# Side-chain swaps in a nanobody against a Kazachstania YCII-related domain-containing protein

Target sequence: MTEWCVVVMDKPGAERKKYGSLHVTGIKPIIKAGILLSGGQINDESNPPKAVGSHLQIRADTKQDVVEMLQNDPFSRYGVWDIDNAIIYRLDCVYRERLDLTL

Starting nanobody, numbered sequentially along the chain: EVQLVESGGGLVQAGGSLRLSCAASGFTVSGNPMYWYRQAPGKEREWVAAIFTGGTTMYADSVKGRFTISRDNSKNTVYLQMNSLKPEDTAVYYCNVFLLTEEVPAREYWGQGTQVTVSS

Predicted structure:
Amino acid sequence: MTEWCVVVMDKPGAERKKYGSLHVTGIKPIIKAGILLSGGQINDESNPPKAVGSHLQIRADTKQDVVEMLQNDPFSRYGVWDIDNAIIYRLDCVYRERLDLTL
Amino acid sequence: EVQLVESGGGLVQAGGSLRLSCAASGFTVSGNPMYWYRQAPGKEREWVAAIFTGGTTMYADSVKGRFTISRDNSKNTVYLQMNSLKPEDTAVYYCNVFLLTEEVPAREYWGQGTQVTVSS
Repeated sequence: MTEWCVVVMDKPGAERKKYGSLHVTGIKPIIKAGILLSGGQINDESNPPKAVGSHLQIRADTKQDVVEMLQNDPFSRYGVWDIDNAIIYRLDCVYRERLDLTL
Repeated sequence: EVQLVESGGGLVQAGGSLRLSCAASGFTVSGNPMYWYRQAPGKEREWVAAIFTGGTTMYADSVKGRFTISRDNSKNTVYLQMNSLKPEDTAVYYCNVFLLTEEVPAREYWGQGTQVTVSS
């Protein structure tokens, strides 16, 4: 199974904070299944930092599988993620340190 | 009341096939990602397959090409078709769902499991 890196930015006017808890809860089963290998929010360079998108590392056979998995997420369902402009590419990961979900 | 009831397990010779069913009540299988897990004696429970609301399926590497997850929305049931079975597939198989709401934490539900035994 191939690993994919995802950078997906938020749509303008996105209500990320409103849907954040649904998103975090919704990734738990894919973390448990070993499908989501890494994830976090992307912050801009302002002070204090503002969340502007998400980074994910996902195991899937095809890029289309990754797109469909992103489409199932509450952030896609409620208009937070700009899926059409997501950057998705294959990764051969050579090192990863495990961290537990912190939220 | 949310329930998941697995059936279809049994004893089968290596190379054989079985079809497992997971009958769901209290929610719709069409509206939620659904998962199969298995647990062999002395091992941790491991993910086997998933089907997402859009119909995308994913499989653990150990079963890919041999197992197929599917669903029948009219019967509110998820299936696991297991072909080319190996002794290493011997385990209790569990159906699993995470139900999401905006107002409460996700609740994880498991079925009671169905035993699959593959003889050499």

Every structure and binding effect described here was computed rather than measured.

1. The first variant was T56I+M58D+Y59T+E102W. In CDR2, T56 had hydrogen-bonded to target E68 and M58 had rested against target I35, D65 and M69, while Y59 and CDR3's E102 only grazed the target. The predicted loss was large, and no reliable pose emerged. An aspartate between greasy side chains and acidic D65 was a plausible cause, though untested alone.

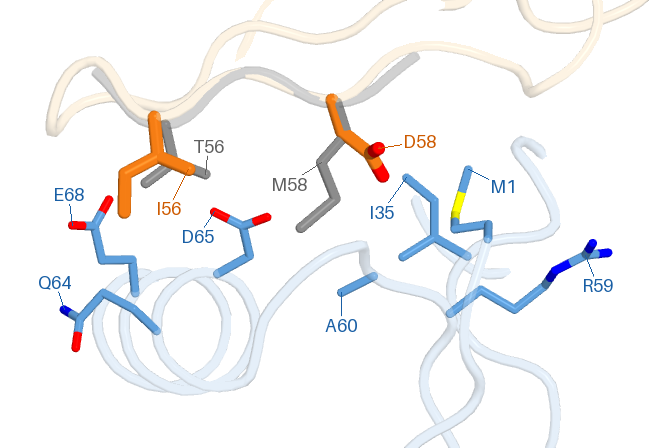
M58D and T56I near target I35, D65 and E68, overlaid on the earlier pose, with old side chains gray, new ones orange and target residues blue. In every panel, a dashed line is a polar contact in that particular model; the discussion ignores those that don't recur across predictions.

2. T56V+M58L+F98W+L100I changed the same CDR2 pair, plus F98, which lay on target K28 and P29, and L100, on target T25 and G26. This variant ranked better and became the best design so far. V56 gave up the hydrogen bond but reached target M69, L58 nestled among target M1, I35, A60 and M69, W98 kept its predecessor's partners, and I100 added target L22. Broader nonpolar contact probably helped, although no single swap could be credited.

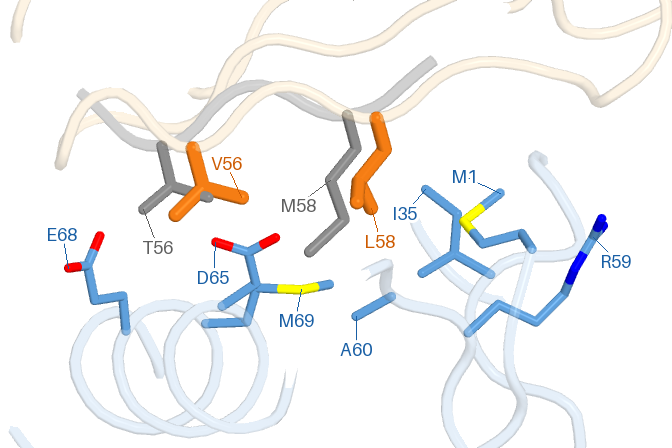
M58L and T56V with target M1, I35, A60, D65, E68 and M69.

3. A106G removed a CDR3 methyl group that touched target T25. The ranking was essentially unchanged, and alanine stayed. Glycine only brushed T25, suggesting that the methyl contributed little.

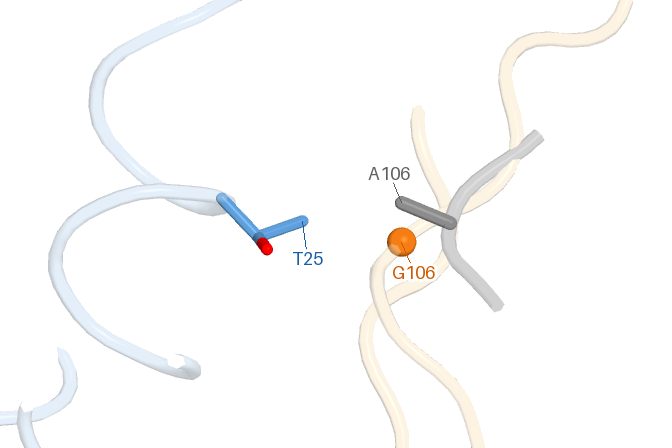
A106G beside target T25.

4. A50E replaced a small CDR2 residue that just reached target I35. It underperformed badly in silico. With no dependable pose, the likely explanation was that a long, charged side chain could neither fit nor stay hydrated beside the nonpolar I35.

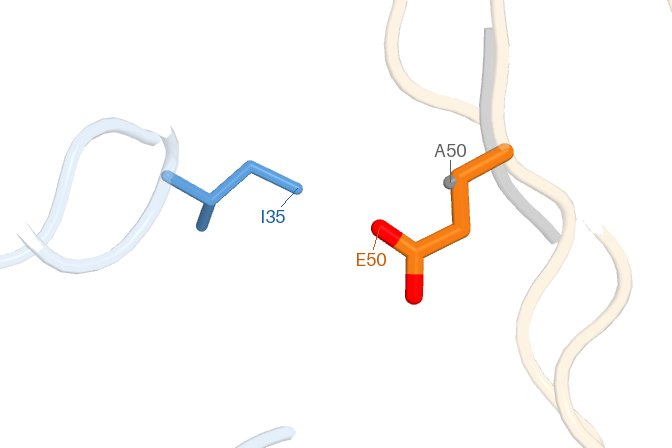
A50E beside target I35.

5. F52Y+L58Y+W98D+I100H altered four hydrophobic contacts: F52 on target I30 and M69, L58 in its cluster around target I35, and W98 and I100 along the target's L22–P29 helical stretch. A large predicted loss followed, leaving no trustworthy pose. Every swap added polarity, which may have been too much for these surfaces.

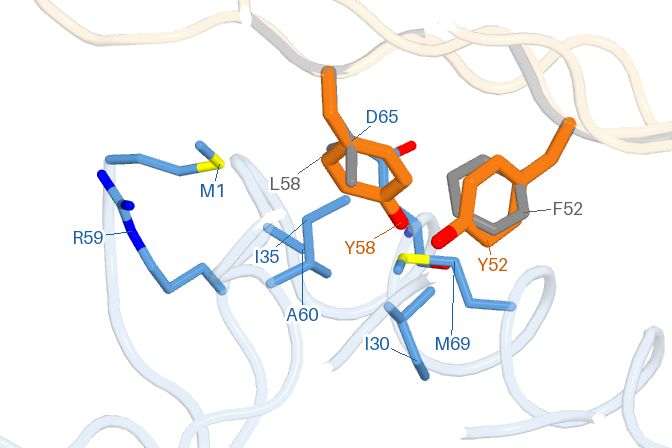
L58Y and F52Y near target I30, I35 and M69, overlaid on the earlier pose.

6. F52Y alone added a hydroxyl to the ring lying on target I30 and M69. It ranked about level with the best design so far and was not retained. Tyrosine kept M69 and traded I30 for target N72, so this swap by itself did not explain the previous result.

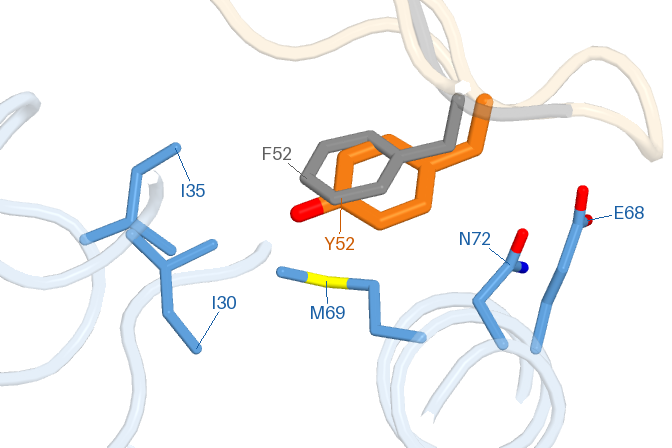
F52Y among target I30, M69 and N72.

7. P33D replaced a CDR1 proline that skimmed target N72. The result was a predicted gain, and the swap was carried forward. Aspartate made just as little contact with N72, so the contacts did not account for the improvement.

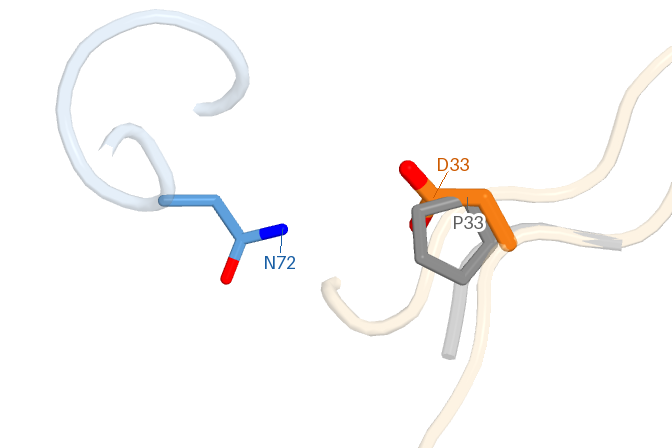
P33D beside target N72.

8. In D33N+V56T+P105V+R107E, the outgoing D33 had grazed target N72, V56 had lain against target D65, E68 and M69, and the two CDR3 residues had lacked steady partners. There was no clear predicted gain or loss, and the swaps were dropped. N33 hydrogen-bonded to N72 and T56 to E68, but position 56 lost M69 and binder L58 lost target M1. The new polar bonds may merely have offset lost packing.

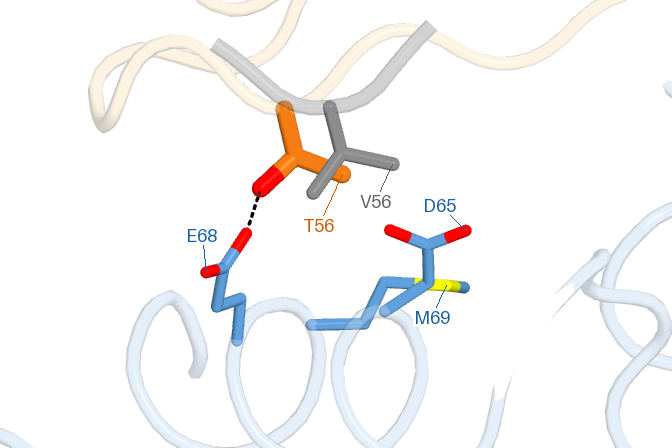
V56T with target D65, E68 and M69.

9. F52Y+T53S+V56L+T57L reworked CDR2, where F52 and V56 shared target M69, T53 hydrogen-bonded to target N72, and T57 brushed target D61. The variant ranked far worse. The nanobody was modelled in a different pose, with Y52 bonding to the backbone of target G26 and S53 to target R77. Since F52Y alone had been tolerated, the other swaps or their combination with it probably caused the shift.

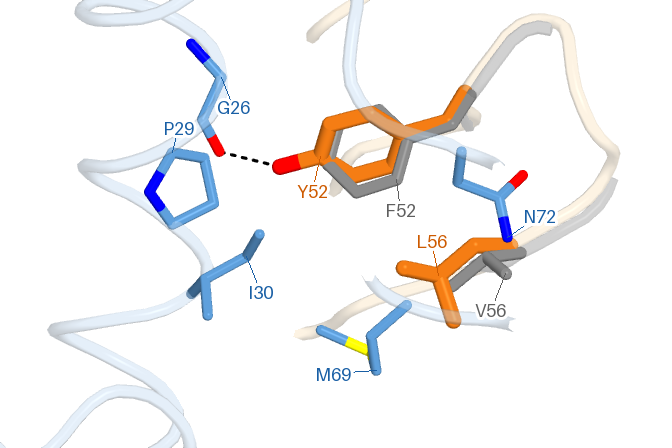
F52Y and V56L near target G26, I30 and M69, with the old binder overlaid on the new pose.

10. Y35F+A50D+L58E+W98F touched both main contact areas: Y35 and W98 sat on target P29, while A50 and L58 faced target I35. The predicted loss was severe, and no pose could be assigned with confidence. Placing two carboxylates by I35 was the likeliest problem, consistent with A50E and the variant containing M58D.

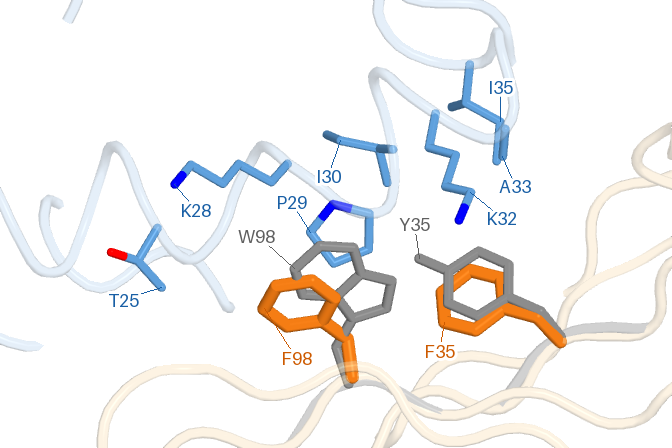
W98F and Y35F near target K28, P29 and A33, overlaid on the earlier pose.

11. D33Y put an aromatic ring in place of the aspartate at the edge of target N72. In silico, it underperformed by a wide margin. Y33 did pack against N72, but binder V56 lost target M69 and binder E102 lost target L22. The bulky ring may have disturbed the fit elsewhere.

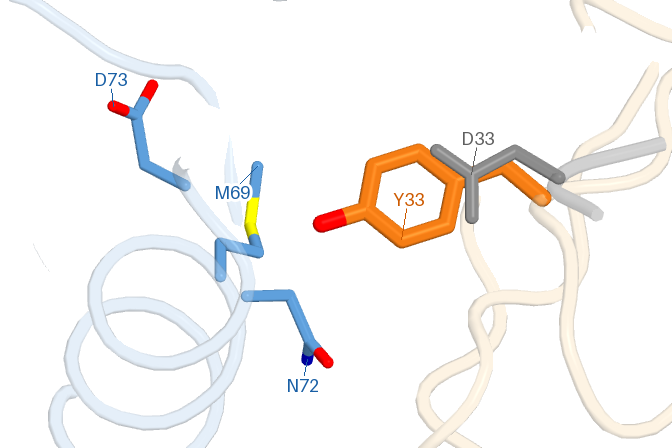
D33Y near target M69, N72 and D73.

12. Y35W+F52W+T53S+L58I enlarged the rings on target P29 and A33 (Y35) and on I30 and M69 (F52), trimmed the threonine bonded to N72, and reshaped the leucine beside I35. It ranked worse. W35 reached further, to target I30 and I35, but I58 was left with only a glancing contact, and V56 lost target D65 and M69. Larger rings or the altered branching at 58 may have unseated CDR2.

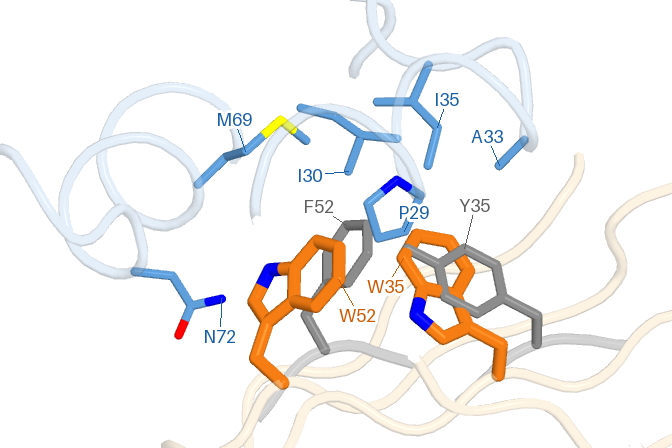
Y35W and F52W with target P29, I30, A33, I35, M69 and N72.

13. T53S+G55S+L58M+W98F changed T53, bonded to target N72; G55, which had no steady partner; L58, in the cluster containing target M1; and W98, on target K28 and P29. A predicted loss resulted. S53 lacked the hydrogen bond, M58 missed M1, and F98 missed K28. Thinner contact at several sites probably added up.

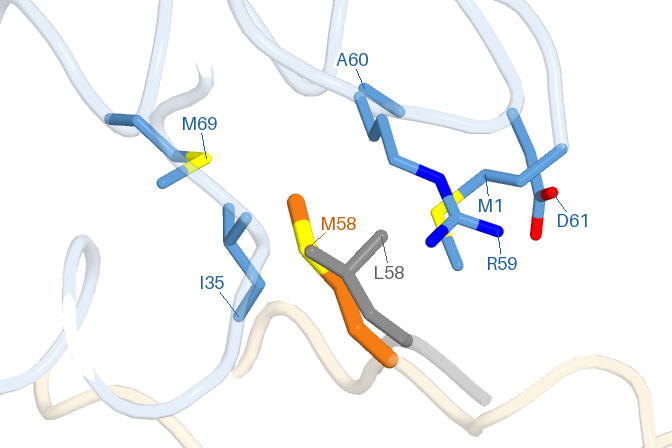
L58M with target M1, I35, A60 and M69.

14. Y35F+F52D+L58M+E102L replaced Y35 on target P29 and A33, F52 and L58 on target M69, and E102, which touched target L22 and hydrogen-bonded to Y78. This combination ranked far worse and gave no credible pose. Exchanging the ring at 52 for a charge beside target I30 and M69 was the most suspect change, though it was not isolated.

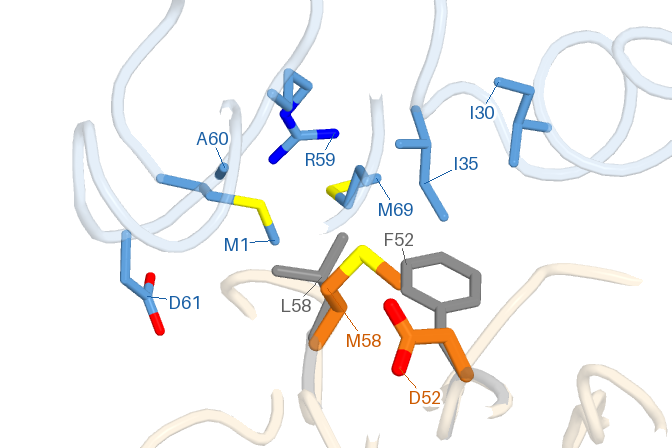
L58M and F52D near target I30, I35 and M69, overlaid on the earlier pose.

15. T57R+V104G+P105S+A106G changed peripheral residues: T57 grazed target D61, A106 grazed target T25, and V104 and P105 had no lasting contacts. The variant outperformed the best design so far in silico and took its place. The G104 backbone hydrogen-bonded to T25, while E102 lost its contacts and R57 still only brushed target D61. A more flexible CDR3 may have settled against the helix, but the swaps' individual shares were unresolved.

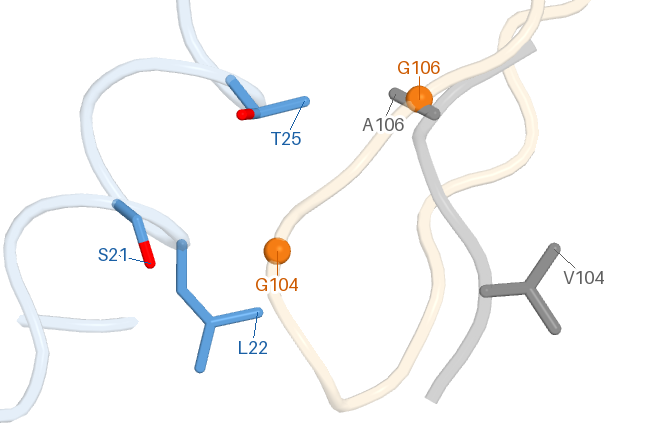
V104G and A106G near target S21, L22 and T25, with the old binder overlaid on the new pose.

16. T53F+G54D+V56I+L58Y altered T53 and G54, both lightly touching target N72, and V56 and L58, both packed against target M69. The predicted loss was large, with no reliable pose. Added bulk may have crowded CDR2, and D54 may have been repelled by nearby target E68.

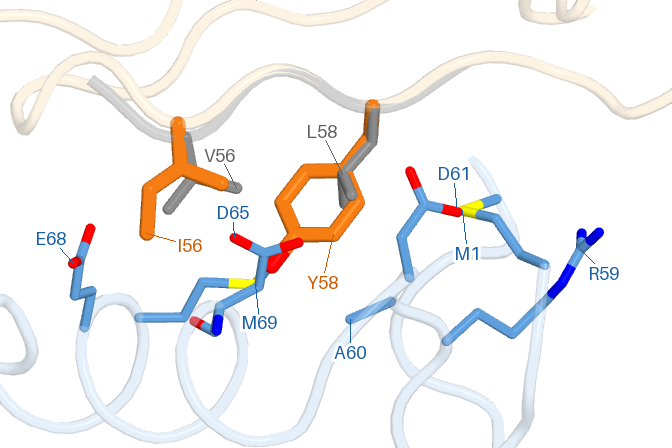
L58Y and V56I near target M1, A60, D65, E68 and M69, overlaid on the earlier pose.

Variant 15 was the best overall and ranked far better than the start, with a confidently predicted interface. It carried P33D+T56V+T57R+M58L+F98W+L100I+V104G+P105S+A106G.

Final sequence: EVQLVESGGGLVQAGGSLRLSCAASGFTVSGNDMYWYRQAPGKEREWVAAIFTGGVRLYADSVKGRFTISRDNSKNTVYLQMNSLKPEDTAVYYCNVWLITEEGSGREYWGQGTQVTVSS

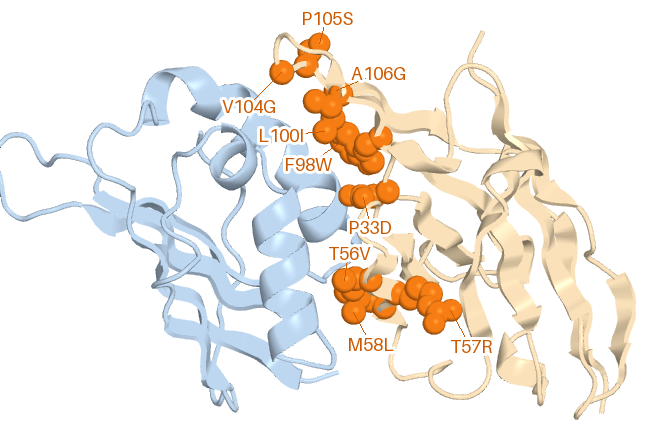
The final complex, with the target pale blue, the binder pale orange and side chains that differ from the start as orange spheres.

The predictions favored a binder that covered two mainly nonpolar areas of this target with closely fitting side chains. On the surface formed by target M1, I30, I35, A60 and M69, they favored leucine at binder position 58, valine at 56 and phenylalanine at 52 (tyrosine was tolerated), supported by framework W47. Along the target's T25–A33 helical stretch, they favored Y35 and W98 over P29, an aliphatic residue at 100, and a glycine-rich CDR3 segment whose backbone could bond to T25. Salt bridges, never varied, completed the modelled interface: binder D61 to target R59, binder K64 to target D61, and binder E108 to target K32.

The predictions favored keeping position 50 small and uncharged, and preferred aspartate at 33. The clearest swaps to avoid were glutamate at 50 and tyrosine at 33, each a large predicted loss alone. Acidic residues at 52, 54, 58 or 98 and tyrosine at 58 were also disfavored, though seen only in combinations.